Designing a minibinder against an archaeal OB domain-containing protein

The target is an OB domain-containing protein from Archaea.

Target sequence: MINEYNLPYKDKYIKDLKKEDVKVAISGIIIHKEEDKLVIDDGSGNILVTLSANVGVNSFVKLYGNLLPYEEKFEIHGHFVKNLDNVDKQLYKKAMDVIINSV

Starting binder sequence: SEEKEEELKEIFVFAIKNLDSLKEFKEELKKSDLSEEIAKEILESFKKELEEMLIKFLKLLSPKYKPEAIEEIEKAVKN

Backbone model:
Amino acid sequence: MINEYNLPYKDKYIKDLKKEDVKVAISGIIIHKEEDKLVIDDGSGNILVTLSANVGVNSFVKLYGNLLPYEEKFEIHGHFVKNLDNVDKQLYKKAMDVIINSV
Amino acid sequence: SEEKEEELKEIFVFAIKNLDSLKEFKEELKKSDLSEEIAKEILESFKKELEEMLIKFLKLLSPKYKPEAIEEIEKAVKN
């Protein structure tokens, strides 16, 4: 069995982010984009990400980064974004739900 | 349930397809401007996610095949 405490990045829903979380992976849709900012919506919430990336609005992505406090919420300092547009979104969300909720 | 079992089959097929793309993900990370340490951490996270997905699916569908099939999955993820 994989021990999730040893994972470098932890898969999370935005609604379940906690200040103890340091490195996180978020899967969702880009709903807004500026020069060095993205907003990602994973169906449970949305979050601001600082990252310059060649991805477009409405793209399905997996975002890896550091969780940072931002006022009463969180933001993410992004490290890497992988485009998942060639992936079945419904099936990916089901698979992620198995990973997150079965731990 | 039969519906839940069908979903797990689809997830298993999806996970196997992503195992085939692991080499491509490694190359994508190497081309990025990330430090070698961060790129390695992202890759390891992806590998563990894929392994966990495959093992959990296998355990839910066929508990009696657990030891042998799990070993094969673990070897495949580590290359």

Every structure and outcome that follows is a computational prediction, not a measurement.

1. We begin with two binder substitutions in helix 2, Ser45Lys and Glu49Ile. Predicted binding is weaker, so the starting design remains the current lead. Ser45 hydrogen-bonds to the backbone of target Tyr9, while Glu49 forms a salt bridge with target Lys62, despite the target's like-charged Asp11 nearby. The candidate cannot be placed reliably on the target, but losing these polar links is a plausible cause.

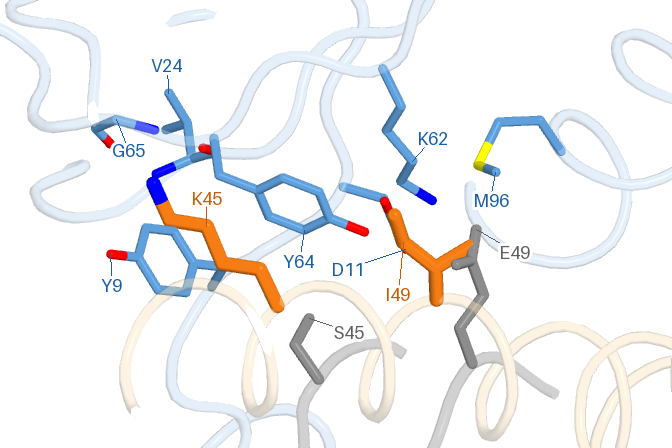
Ser45Lys and Glu49Ile overlaid on the earlier pose near target Tyr9, Asp11 and Lys62, with old side chains gray, new ones orange and target residues blue. Dashes in these pictures mark polar contacts in a single prediction; the text follows the consensus of the predictions, so the two can differ.

2. Next come Ile38Arg and Met53Trp, which leave predicted binding about the same and are not kept. In helix 2, Trp53 retains methionine's contacts with target Ala95 and Ile99 and adds Tyr92 and Met96. Arg38 still meets target His79 but brings a positive charge close to target Lys23. Extra packing and repulsion may cancel.

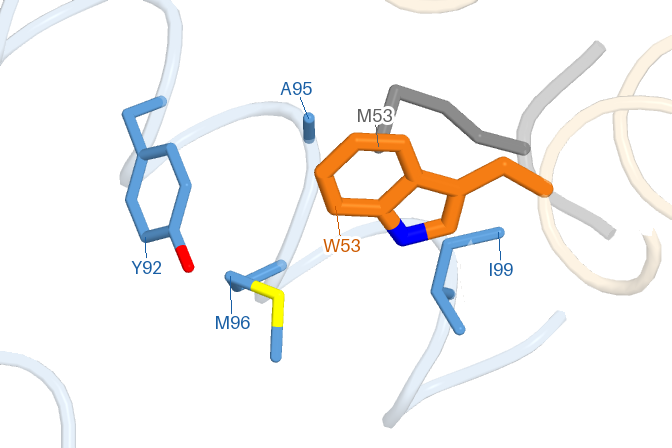
Met53Trp beside target Tyr92, Ala95, Met96 and Ile99.

3. Phe25Trp with Lys48Tyr is computed to be roughly neutral, and the current lead stands. In helix 1, Trp25 adds target Tyr64 to the existing contacts with Phe80 and Lys82. Tyr48, in helix 2, reaches target Glu4 and Leu7, where lysine has no consistent partner. Touching more of the target does not necessarily improve a design.

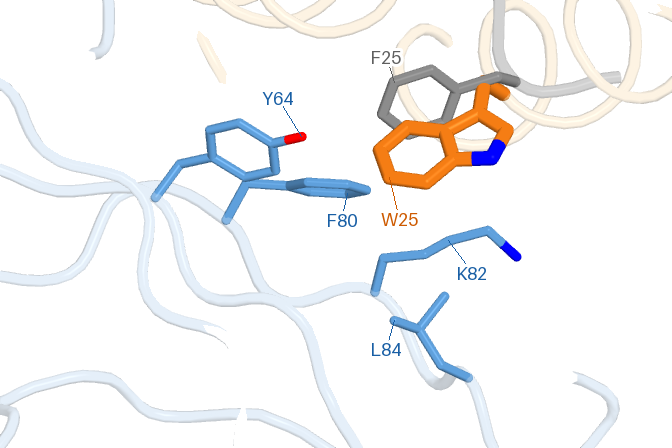
Phe25Trp with target Tyr64, Phe80 and Lys82.

4. The candidate carrying Phe25Ser and Ser45Tyr underperforms in silico and is set aside. Its placement is uncertain, so we reason from the old contacts. Serine at 25 removes a ring that lies against target Phe80 and Lys82, and tyrosine at 45 may be too bulky beside target Tyr9. Both enlargements of Ser45 accompany a setback, though neither is tested alone.

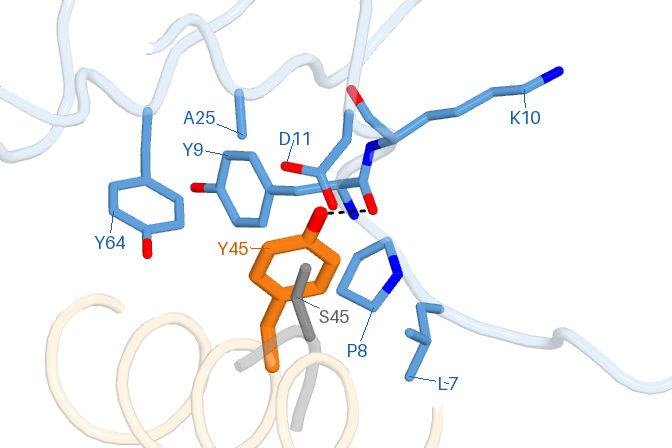
Ser45Tyr among target Pro8, Tyr9, Asp11 and Tyr64.

5. With Glu28Asp and Leu34Val, predicted binding is stronger, and this candidate becomes the current lead. Asp28, in helix 1, keeps the contact with target Phe80 and the salt bridge to target Lys82, and now also rests against that lysine. In the binder's loop, Val34 retains target His79 but gives up Phe80. Binder Glu24 gains its own salt bridge to target Lys82. Shorter side chains may let this region settle closer, but we cannot divide the credit.

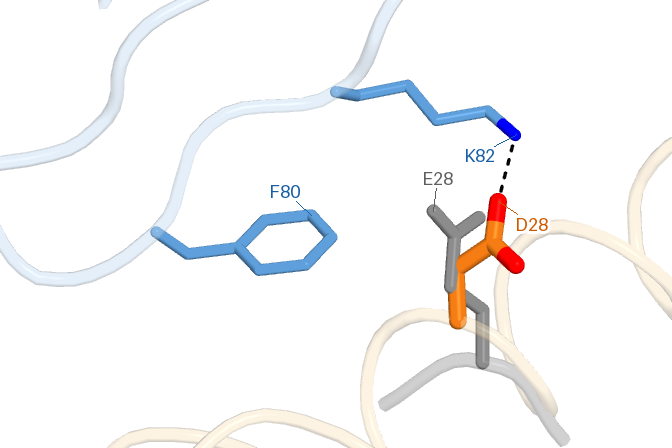
Glu28Asp next to target Phe80 and Lys82.

6. Asn18Glu in helix 1 and Phe46His in helix 2 are together computed to be favorable, and both are carried forward. Asn18 has no regular partner, and Glu18 only grazes target Val87. Position 46 just brushes target Tyr64 with either ring. Meanwhile, the salt bridge from binder Glu24 to target Lys82 disappears. The contacts do not explain this gain.

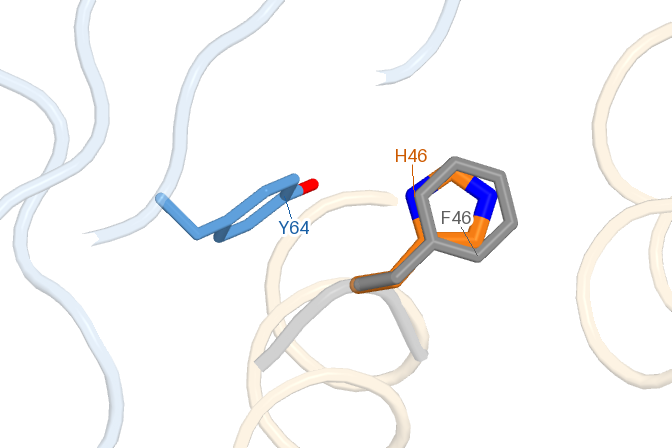
Phe46His near target Tyr64.

7. Glu10Ile and Met53Ala make little difference in silico, so the current lead stays. In helix 1, position 10 shifts from target Leu91 to Lys94 and Ala95. Ala53 loses methionine's contacts with target Ala95 and Ile99, while binder Glu7, Val13 and Phe14 pick up target Val98, Leu91 and Met96, respectively. Gains along helix 1 may offset losses along helix 2.

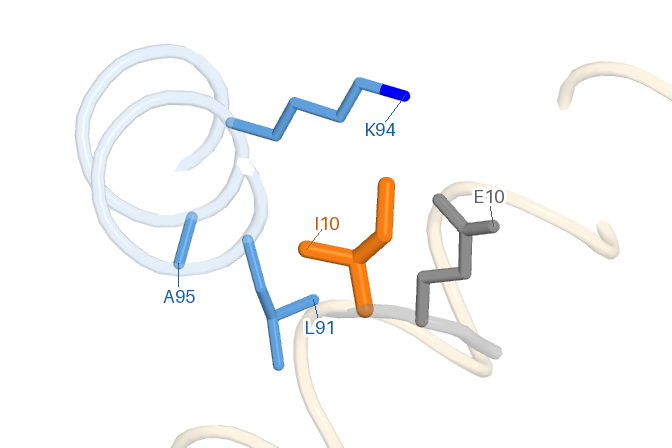
Glu10Ile by target Leu91, Lys94 and Ala95, with the old binder overlaid on the new pose.

8. Now take a single substitution in helix 1, Ser32Gln. It is expected to help and joins the current lead. Like serine, glutamine lies against target Phe80, but it also hydrogen-bonds to the backbone of target Val81. Nearby, binder Val34 moves from target His79 to Phe80. Here the gain belongs to one substitution, probably because the longer side chain carries its amide to a backbone group beyond serine's reach.

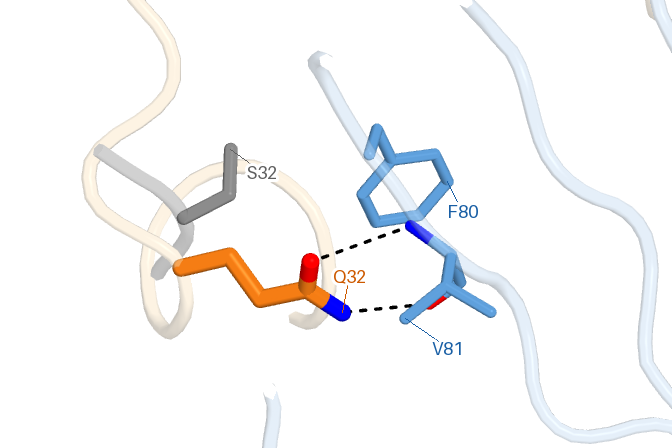
Ser32Gln alongside target Phe80 and Val81.

9. Lys56Leu, in helix 2, leaves predicted binding essentially unchanged and is not adopted. Lysine touches target Val98 and Ser102, whereas leucine keeps only Val98, and binder Glu52 loses target Ile99. A more hydrophobic side chain appears to offer no net advantage here.

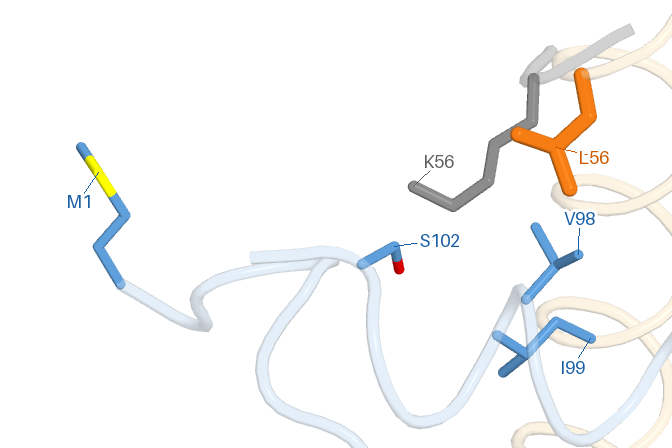
Lys56Leu with target Val98, Ile99 and Ser102.

10. The candidate with Glu7Ile and Glu44Gln roughly ties the current lead in silico and does not replace it. In helix 1, either residue at position 7 rests against target Lys94. In helix 2, Gln44 loses glutamate's contact with target Pro8. This suggests that neither negative charge is essential.

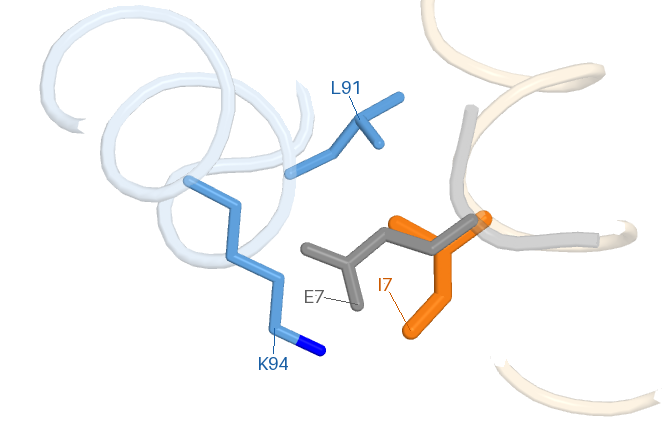
Glu7Ile beside target Leu91 and Lys94.

11. When Gln32Met is combined with Met53Glu, predicted binding is sharply reduced, and we keep neither. No dependable model of the complex emerges. Methionine lacks the amide with which Gln32 bonds to target Val81, and Glu53 would put a charge against the target's nonpolar Ala95 and Ile99. Since candidates with tryptophan or alanine at 53 hold level, charge may matter more than size there, although the change at 32 could also be responsible.

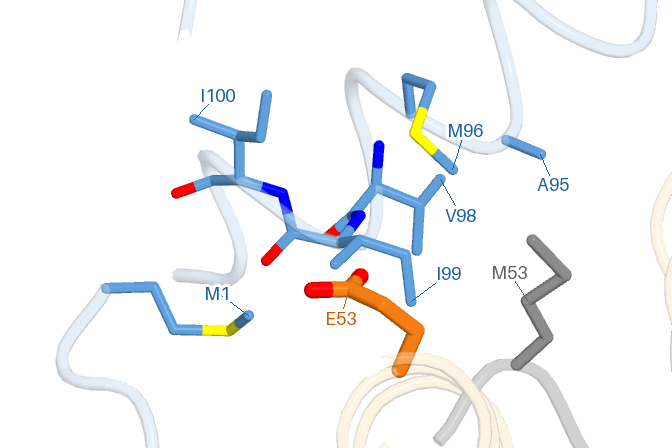
Met53Glu overlaid on the earlier pose near target Ala95, Met96 and Ile99.

12. Asp28Trp, on its own, is computed to be strongly unfavorable, so aspartate stays. Asp28 touches target Phe80 and pairs with the positive charge of target Lys82. The candidate's position on the target is unresolved, but tryptophan cannot form that salt bridge, and its large ring may crowd the site.

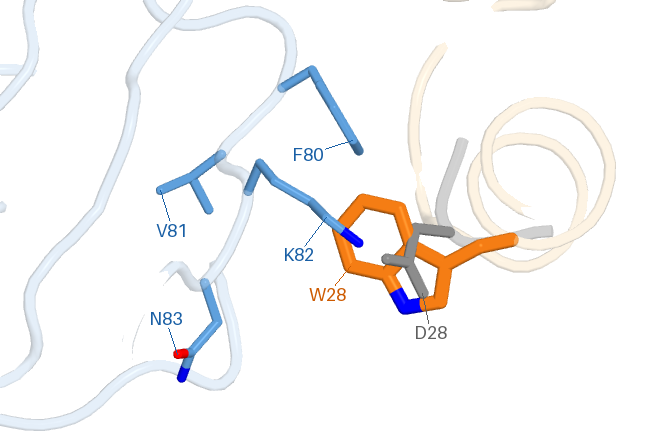
Asp28Trp overlaid on the earlier pose near target Phe80, Val81 and Lys82.

13. Glu7Arg plus Gln32Trp is expected to hurt considerably, and the current lead is retained. Trp32 spreads across target Leu51, Ala53, Phe80 and Val81, but the backbone hydrogen bond is gone. Arg7 still touches target Lys94, now placing like charges together. Binder Glu41 and Lys48 also lose target Pro8 and Leu7, respectively. Repulsion, the missing hydrogen bond or the lost helix 2 contacts could outweigh the broader packing.

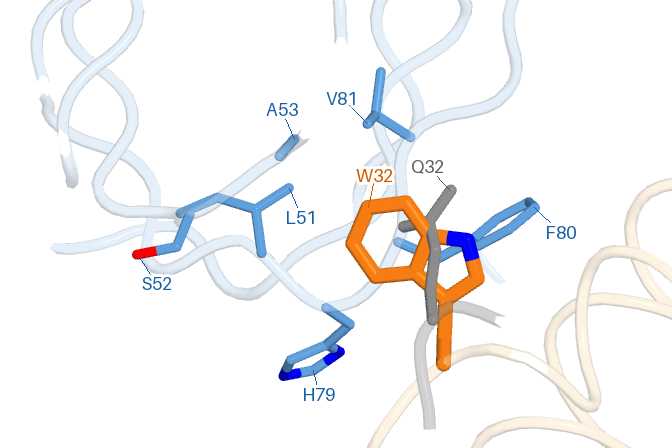
Gln32Trp among target Leu51, Ala53, Phe80 and Val81.

14. Phe14Leu and Leu29Met both fall in helix 1. Predicted binding is greatly improved, making this candidate the current lead. Where Phe14 touches target Val87 and Tyr92, Leu14 touches Leu91 and Tyr92. Met29 lies against target Phe80, as leucine does before it. Both sites stay hydrophobic, so a better match of shapes is a reasonable guess, but these modest changes do not reveal why the gain is so large or which substitution supplies it.

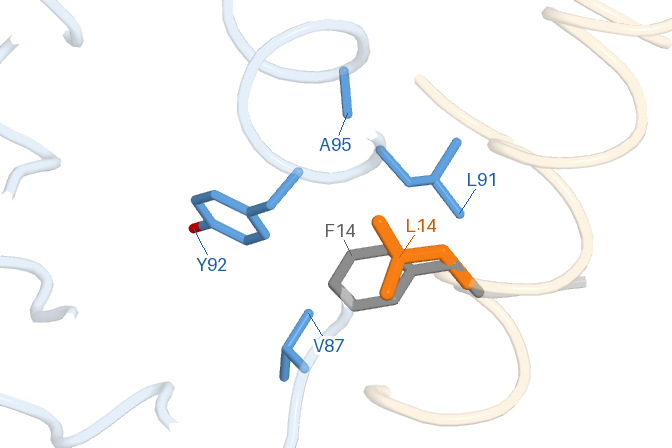
Phe14Leu with target Val87, Leu91, Tyr92 and Ala95.

15. Gln32Ile and Ile38Ser give much weaker predicted binding and are discarded. The new complex is too uncertain to read contacts from. Isoleucine's side chain cannot reproduce glutamine's hydrogen bond to target Val81, and serine at 38 removes much of the surface that meets target His79. Each hydrophobic replacement of Gln32 accompanies a large loss, always alongside a second substitution.

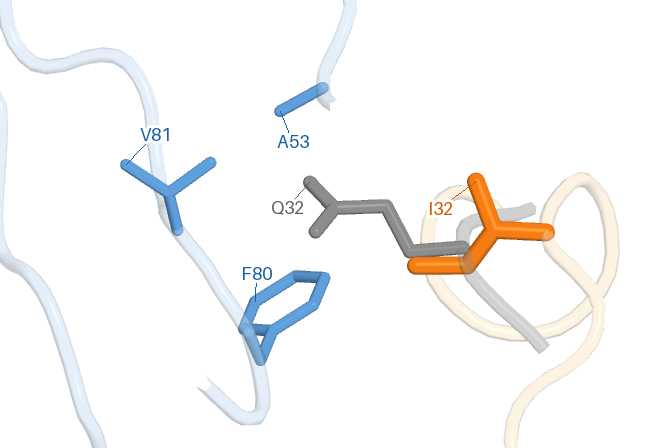
Gln32Ile near target Ala53, Phe80 and Val81.

16. Pairing Asp28Glu with Ile42Leu yields a candidate that underperforms by a wide margin in silico, and the current lead holds. Glu28 keeps target Phe80 but loses the salt bridge to Lys82. In helix 2, Leu42 meets the same target residues as isoleucine, Tyr9, Tyr64 and Phe80, while binder Glu41 loses target Tyr9 and binder Glu52 loses target Ile99 and Ser102. Glutamate at 28 does make the salt bridge in the starting design, so its fit probably depends on its surroundings, which leucine's different branching may disturb.

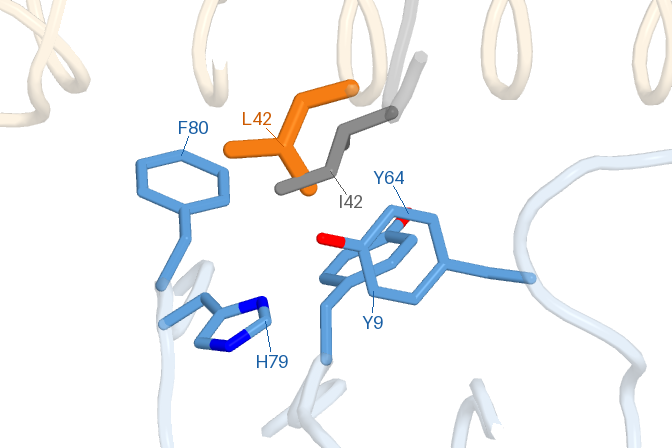
Ile42Leu amid target Tyr9, Tyr64, His79 and Phe80.

17. Lys48Glu with Ile70Glu is computed to be unfavorable, and neither is carried forward. Lys48 lies against target Leu7, whereas Glu48 only skims target Pro8. Position 70, in helix 3, has no lasting target contact in either form. The cost may come from losing the Leu7 contact or from an effect of Glu70 on the binder's own fold.

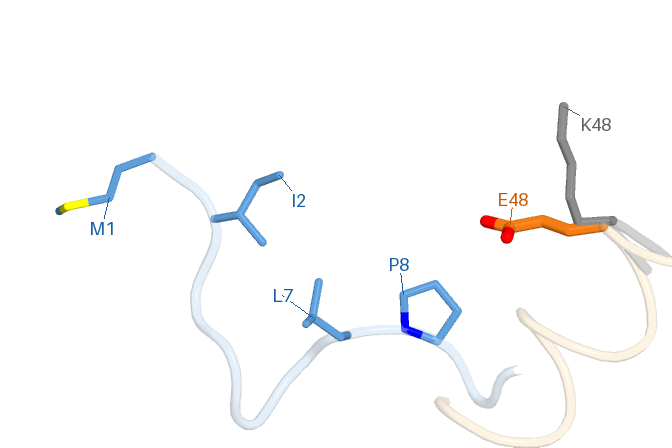
Lys48Glu near target Met1, Ile2, Leu7 and Pro8.

The best design overall is candidate 14, whose predicted binding is far stronger than that of the starting design and whose interface is modelled with confidence. It carries Phe14Leu, Asn18Glu, Glu28Asp, Leu29Met, Ser32Gln, Leu34Val and Phe46His.

Final binder sequence: SEEKEEELKEIFVLAIKELDSLKEFKEDMKKQDVSEEIAKEILESHKKELEEMLIKFLKLLSPKYKPEAIEEIEKAVKN

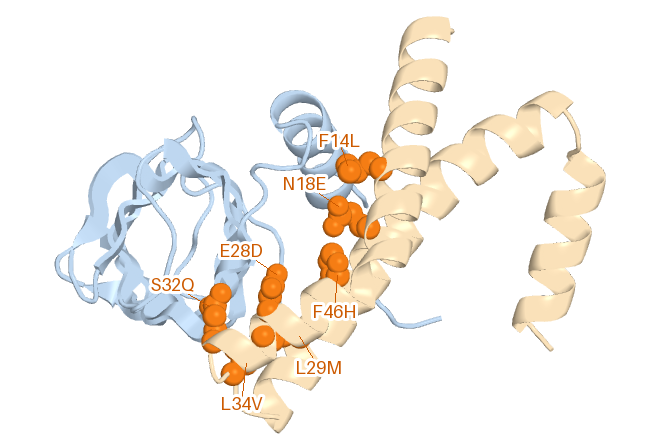
The final complex, with the target pale blue, the binder pale orange and side chains that differ from the start shown as orange spheres.

So what does this target want from a binder? The predictions favor hydrophobic cover over the target's Phe80 and neighboring Tyr9, Tyr64 and His79, supplied by binder Phe25, Met29, Val34, Ile38 and Ile42. They also favor nonpolar side chains along the target helix bearing Leu91, Tyr92, Ala95 and Ile99, met by binder Ile11, Leu14 and Met53. Shape seems to count for more than bulk, since no candidate that introduces tryptophan comes out ahead.

Around that packing, the predictions favor well-placed polar groups. The clearest cases, each supported by a single substitution, are glutamine at binder position 32, bonding to the backbone of target Val81, and aspartate at 28, pairing with target Lys82. Paired substitutions give more tentative support to a small hydrogen-bonding residue at 45 for target Tyr9 and an acid at 49 for target Lys62.

The predictions argue against tryptophan at binder position 28. With less certainty, because the substitutions come in pairs, they also discourage hydrophobic residues at 32, large ones at 45, serine at 25 or 38, negative charge at 48 or 53, and even the conservative-looking combination of Asp28Glu and Ile42Leu.